Sequence variants of a minibinder against a JAB domain-containing protein

The target was a JAB domain-containing protein from Cyanobacteriota, possibly a single domain of it.

Target sequence: MIIPALINYQFATSTTLPPIAGKMMEYWVAGNGVFVRAARQGLSACIPVNQCSIRGLPHLTPYFHLQYPLVPASLVLKMLQKSQAVGCQEILFYLCFTDGEWHLHIPEQTATFTSVTPVEATSLFYETAMIEVHSHHSMSAQFSATDDEEESGKFRIFAVLGEIFTNSHICVRLGAYSHFWQIPANWIFELPSCLTDVMP

Starting binder sequence: NKLSLAEYFRMKEIAQAILQDMAVLGLFRDSGTVIMTEPETGIRYRFEFEIDEDGNVDVEIYEIDPETGEEELVAKMTILKSDLNQ

Co-folded model of the target and the binder:
Amino acid sequence: MIIPALINYQFATSTTLPPIAGKMMEYWVAGNGVFVRAARQGLSACIPVNQCSIRGLPHLTPYFHLQYPLVPASLVLKMLQKSQAVGCQEILFYLCFTDGEWHLHIPEQTATFTSVTPVEATSLFYETAMIEVHSHHSMSAQFSATDDEEESGKFRIFAVLGEIFTNSHICVRLGAYSHFWQIPANWIFELPSCLTDVMP
Amino acid sequence: NKLSLAEYFRMKEIAQAILQDMAVLGLFRDSGTVIMTEPETGIRYRFEFEIDEDGNVDVEIYEIDPETGEEELVAKMTILKSDLNQ
Repeated sequence: MIIPALINYQFATSTTLPPIAGKMMEYWVAGNGVFVRAARQGLSACIPVNQCSIRGLPHLTPYFHLQYPLVPASLVLKMLQKSQAVGCQEILFYLCFTDGEWHLHIPEQTATFTSVTPVEATSLFYETAMIEVHSHHSMSAQFSATDDEEESGKFRIFAVLGEIFTNSHICVRLGAYSHFWQIPANWIFELPSCLTDVMP
Repeated sequence: NKLSLAEYFRMKEIAQAILQDMAVLGLFRDSGTVIMTEPETGIRYRFEFEIDEDGNVDVEIYEIDPETGEEELVAKMTILKSDLNQ
């Protein structure tokens, strides 16, 4: 039997929340639903967990703040080209912002037609990665249940490439541990013309 | 119940929202505990959830004295399984 974890929630008493204490994850209950708020170096966010109406509480507007510039189109194109080069096999990329610029890393990984998992020996980049990108190759750019499981427990940005041999698409989401919020790709990436956001 | 009608209704809506969140997280099977804090006052509430065999959820809400930590039951409610679906 799994013992349920104790969870702490806070009421929103204003449309502006008090300052976060840095690295903590917080749950907030507002008039328009439940939100999770989190922060790490370079990223803070308050994202919706669910939408519902709760009378007598103020509403919150979801947001995120990434303290880094957009990922250059050259790196986006490089990821797409490398994804095409491996064929109908998934591939995982990490993007880290250090020394004033984005760096692309391809961690040591185990990949199949339907999955990709980094080997634990690459844990250094795993801990510092801000953005994870993987390819679904010919399949649609949609996050799978397997992606949800593997991406849970992290606070970072996730993206999936799909239909890469015909009409390449990208889907981008912010992940706050077990909660996800799909966002426009151009909030994160300088998109090359060959790559279309699935979000209209 | 020691809550006004408006407070009772609000707490019921909060409990429903929390239950949906806990289901998404996979954290809730038979019972669960949640702490709810009003940050400006420091007043805390403990929600105890128990799922019966029909899928309905019995909820007990305790108010926690900020100085002593003593708890007082302020509300009981049942949330029907049908009310947890969209």

Every structure and binding outcome here came from computation, not experiment.

The first mutant carried A17D and D21K, and as a result predicted affinity fell sharply. In the binder's first helix, the backbone of Ala17 had hydrogen-bonded to target Asn50, and Asp21 to target Tyr9. The mutant could not be placed reliably on the target. A new charge at 17 or the reversed charge at 21 may have disturbed this helix face.

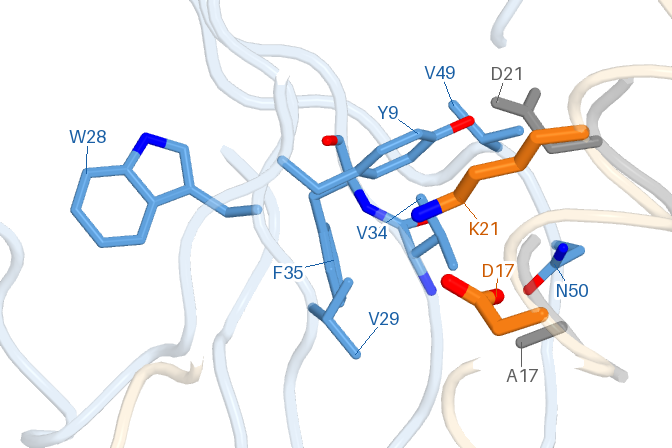
A17D and D21K laid onto the starting pose near target Tyr9, Val49 and Asn50, with old side chains gray, new ones orange and target residues blue. Throughout, dashed lines are the polar contacts of just the one model drawn; only those that persist from model to model count as bonds in the text.

F9E with P39L left the binder's predicted hold tighter than that of the running best, still the starting design. Binder position 9 lay against target Arg55 before and after, and glutamate plausibly suited that positive neighbor. In a binder loop, Pro39 had touched target Phe11 and Trp28. Leu39 packed against target Ala12, Pro18 and Trp28 and made a backbone hydrogen bond with Phe11, probably using the amide hydrogen that proline lacks. Binder Glu40 also gained bonds to the backbone of target Thr13 and Ser14. Neither change was tested alone, and both were carried forward.

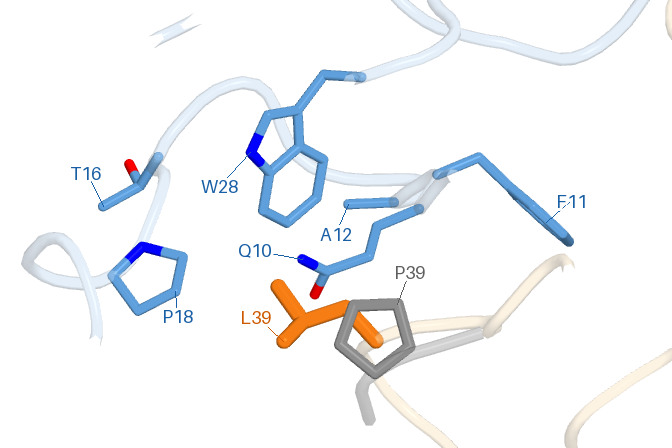
P39L with target Phe11, Ala12, Pro18 and Trp28.

According to the prediction, the mutant with E9F, I35E and E40R bound far worse than the running best. Ile35, in the binder's first strand, had rested against target Leu6 while its backbone paired with target Ile7 and Tyr9. Binder Glu40 had bonded to target Thr13 and Ser14, a role that arginine's donor side chain would probably fill poorly. No dependable complex emerged to show which change mattered.

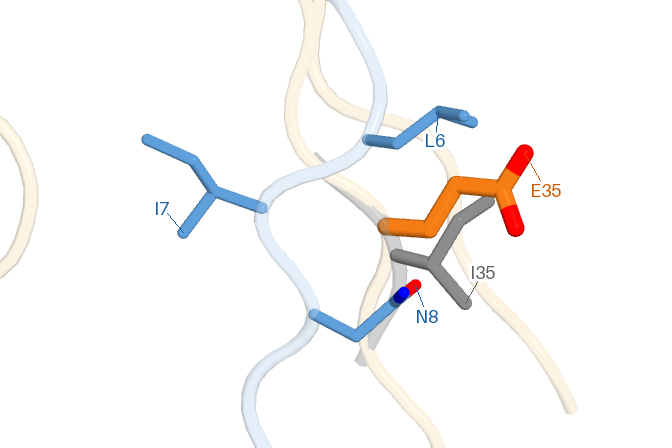
I35E with target Leu6, Ile7 and Asn8.

Applied to the running best, V34A favored predicted binding and was kept. This residue of the binder's first strand touched target Tyr9 as either valine or alanine, while neighboring Ile35 gained contact with target Asn8. The smaller side chain may have let the paired strands settle together more easily.

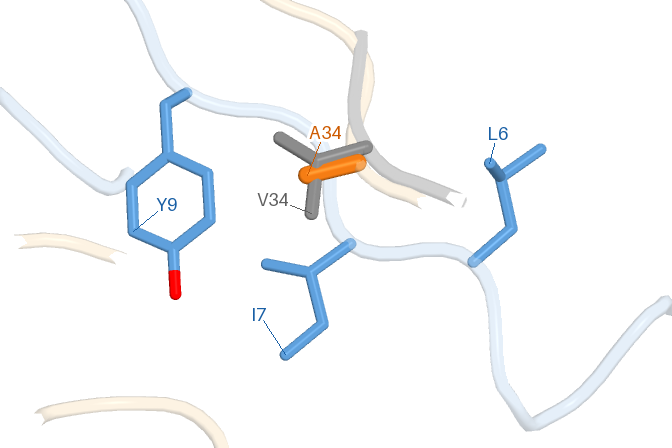
V34A with target Leu6, Ile7 and Tyr9.

As a result of E13Q, E38D and E40K, computed affinity dropped steeply. In the binder's helix, Gln13 kept a hydrogen bond to the backbone of target Arg55 but lost glutamate's salt bridge, and binder Glu9 and Arg10 also lost contact with that arginine. Binder Asp38 still met target Phe11. Lys40, however, only grazed target Thr13, giving up the bonds to Thr13 and Ser14. Either set of lost polar contacts could have contributed.

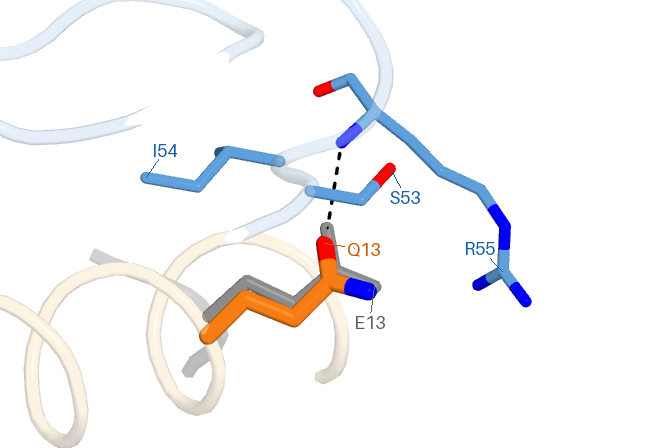
E13Q with target Ser53, Ile54 and Arg55.

V24K left the modelled hold on the target about as it was and was not adopted. Val24, in the binder's first helix, had made no consistent contact, whereas lysine hydrogen-bonded to the backbone of target Val49. Losses elsewhere may have offset this, since binder Ala17, Asp21 and Met36 let go of target Asn50, Val49 and Val29, respectively.

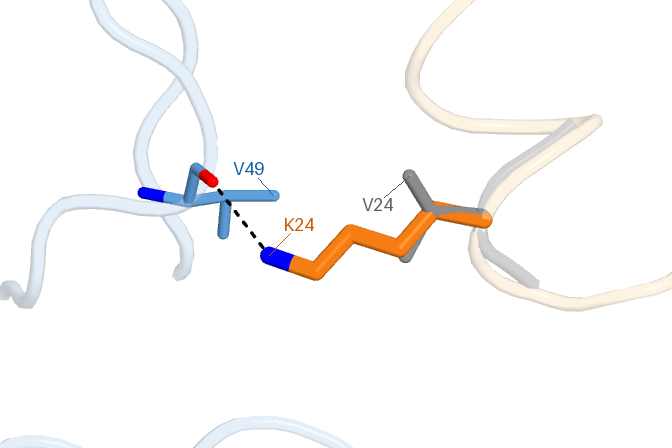
V24K with target Val49.

The mutant combining A34V, E38N and S82E was predicted to bind much more weakly than the running best. Binder Val34 and Asn38 still touched target Tyr9 and Phe11, respectively, and position 82, in the binder's second helix, had no lasting target contact either way. Yet the binder shifted, and its Leu39 lost the backbone bond to target Phe11, Ile35 its contact with Asn8, and Arg10 its contact with Leu57. Restoring valine undid an earlier gain but may have been only part of the cause.

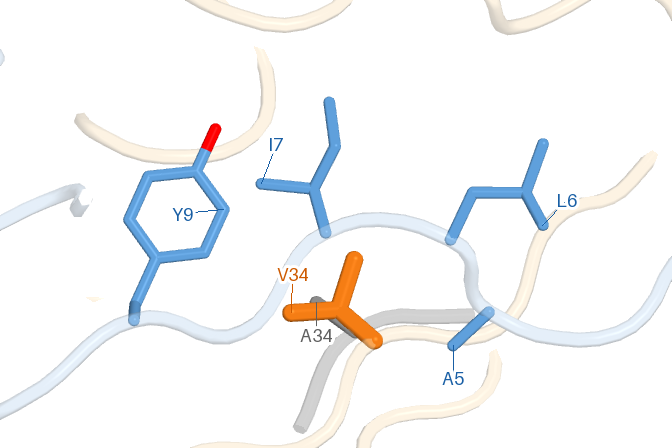
A34V with target Leu6, Ile7 and Tyr9.

Made together in the running best, T33L and I35K strongly disfavored binding in the prediction. Both original residues of the binder's strand had leaned on target Leu6, and the mutant had no trustworthy bound arrangement. A charged lysine was probably a poor partner for that leucine, though its effect could not be separated from that of T33L.

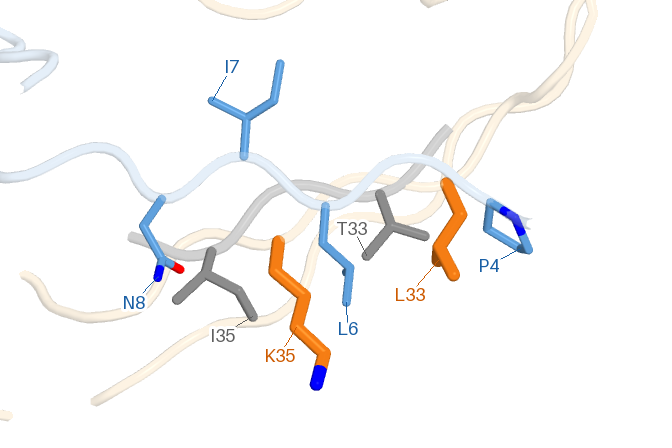
T33L and I35K with target Pro4, Leu6, Ile7 and Asn8.

With I35E and E38K, expected affinity decreased greatly. Binder Glu35 retained the contact with target Leu6 and the backbone pairing but no longer touched Asn8, and binder Lys38 stayed against target Phe11. Nearby, binder Met36 lost target Gln10, and Leu39 lost both target Ala12 and its backbone bond to Phe11. The altered charges seemed to loosen the end of the paired strand.

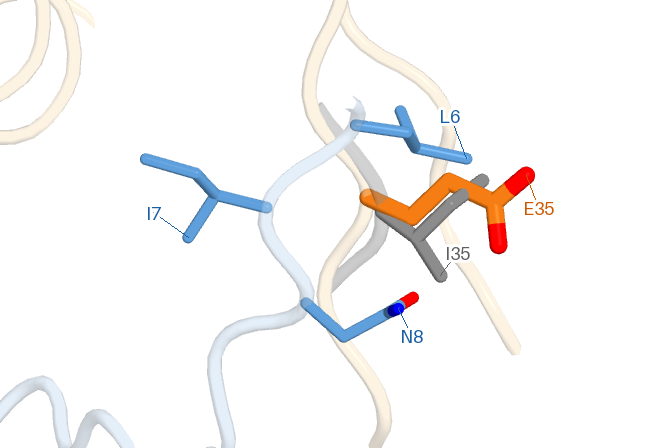
I35E beside target Leu6, Ile7 and Asn8.

A17P, D21E and T37R left the predicted grip far looser than that of the running best. Binder Ala17 had bonded to target Asn50, Asp21 had engaged target Tyr9 and Val49, and the backbone of Thr37 had paired with target Tyr9 and Phe11. The mutant's position was too uncertain to read new contacts. Proline within a helix was a likely liability, although the longer side chains at 21 and 37 could also have interfered.

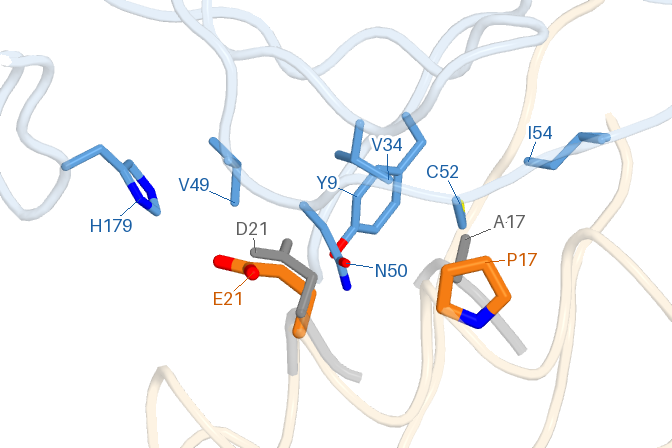
A17P and D21E with target Tyr9, Val49, Asn50 and Ile54.

By the prediction, the E38M mutant bound the target far worse than the running best. Binder Glu38 had lain against target Phe11, and this one change left no credible complex. That contact did not explain the result, since methionine ordinarily packs well against aromatic rings.

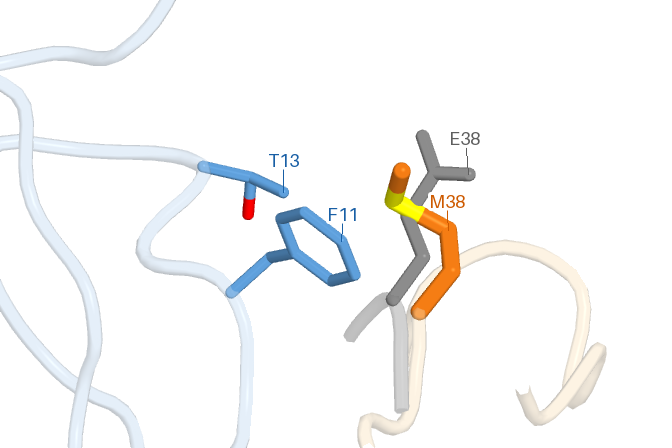
E38M with target Phe11 and Thr13.

Introduced into the running best, E9F, A17V and E40Q heavily disfavored modelled binding. No reliable placement was found. The changes removed the binder's negative charges beside target Arg55 and at target Thr13 and Ser14, and put a branched side chain where the helix had approached target Asn50. Any of these might have been costly.

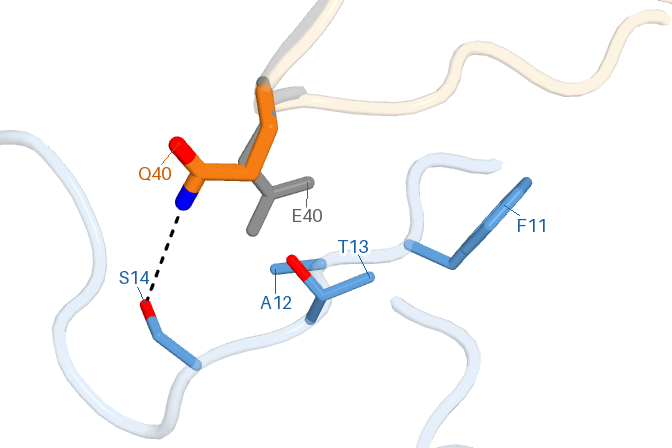
E40Q with target Ala12, Thr13 and Ser14.

Following R10Y, I35K and M36L, predicted affinity declined by a wide margin. Binder Arg10 had packed against target Arg55 and Leu57, Ile35 against target Leu6 and Asn8, and Met36 across target Tyr9, Gln10, Phe11 and Val29. The new contacts could not be assigned with confidence. Lysine at 35 was again a suspect, and branched leucine may have lacked methionine's flexible reach, but no change was isolated.

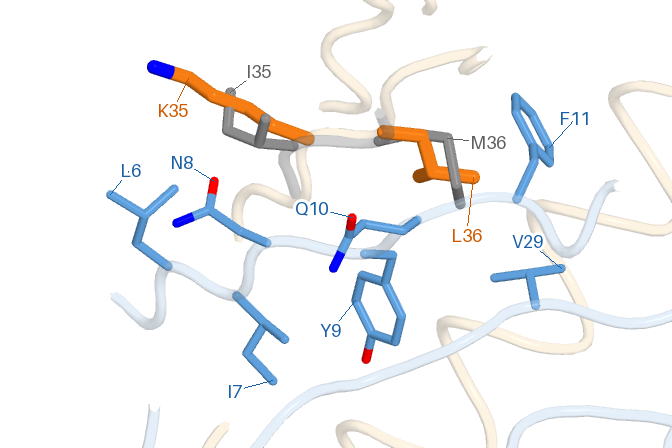
I35K and M36L with target Leu6, Asn8, Tyr9, Phe11 and Val29.

L39A left the computed hold much looser than in the running best. Binder Ala39 kept only target Trp28, losing Ala12, Pro18 and the backbone bond to Phe11. Binder Glu40 also lost target Ala12 and its bonds to the backbone of Thr13 and Ser14. Because alanine has an amide hydrogen too, leucine's bulk probably held the loop where those bonds could form.

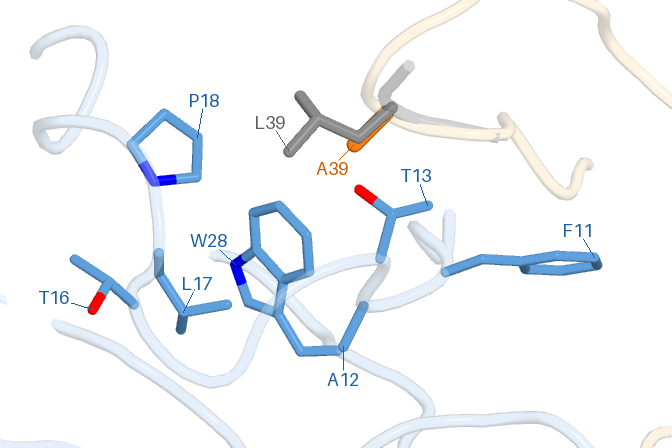
L39A with target Phe11, Ala12, Pro18 and Trp28.

According to the prediction, the mutant with D21H, V24K and T33D bound better than the running best, and it took over. Binder His21 preserved aspartate's hydrogen bond to target Tyr9 and its packing with Tyr9 and Val49, and added target Tyr27. Binder Lys24 again bonded to the backbone of target Val49, while Asp33 only brushed target Leu6 and Ile7, and Met36 lost target Gln10. Since V24K alone had been about neutral, the histidine ring beside the tyrosines was a plausible but unproven source of the gain.

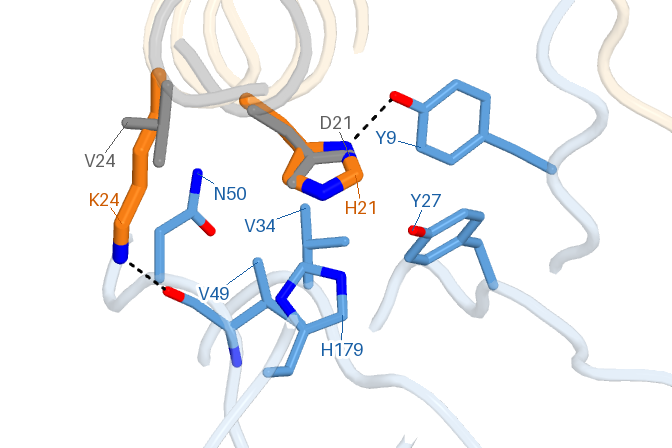
D21H and V24K with target Tyr9, Tyr27 and Val49.

The best design overall carried F9E, D21H, V24K, T33D, V34A and P39L. It had a confidently modelled interface and was predicted to bind far better than the start.

Final binder sequence: NKLSLAEYERMKEIAQAILQHMAKLGLFRDSGDAIMTELETGIRYRFEFEIDEDGNVDVEIYEIDPETGEEELVAKMTILKSDLNQ

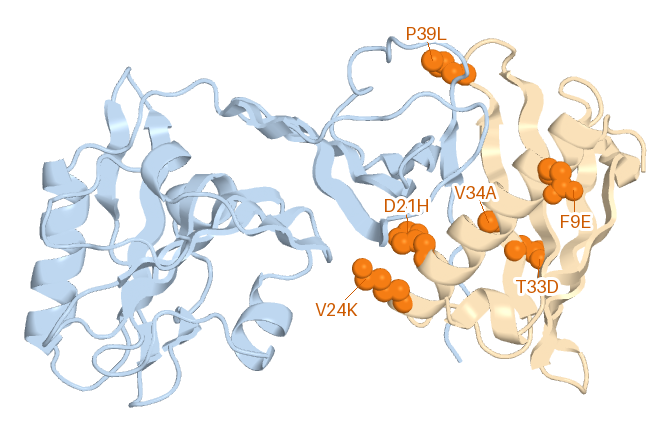
The final complex, with the target pale blue, the binder pale orange and side chains that differ from the start as orange spheres.

The predictions favored a binder whose backbone at 35, 37 and 39 paired with target Ile7, Tyr9 and Phe11. Along that stretch, single changes supported small alanine over valine at 34, glutamate over methionine at 38, and bulky leucine over alanine at 39. Combined changes gave weaker support to hydrophobic Ile35 and Met36, and to Glu40 as a hydrogen-bond acceptor for target Thr13 and Ser14.

On the binder's helix, the favored designs had glutamates at 9 and 13 near target Arg55, a small residue at 17, and histidine at 21 against target Tyr9 and Tyr27, all judged from combined changes. The predictions argued against shrinking binder Leu39 or replacing Glu38. Every mutant that put a charge at 35, enlarged Ala17 or removed the acid at 40 also fared far worse, though always alongside other changes.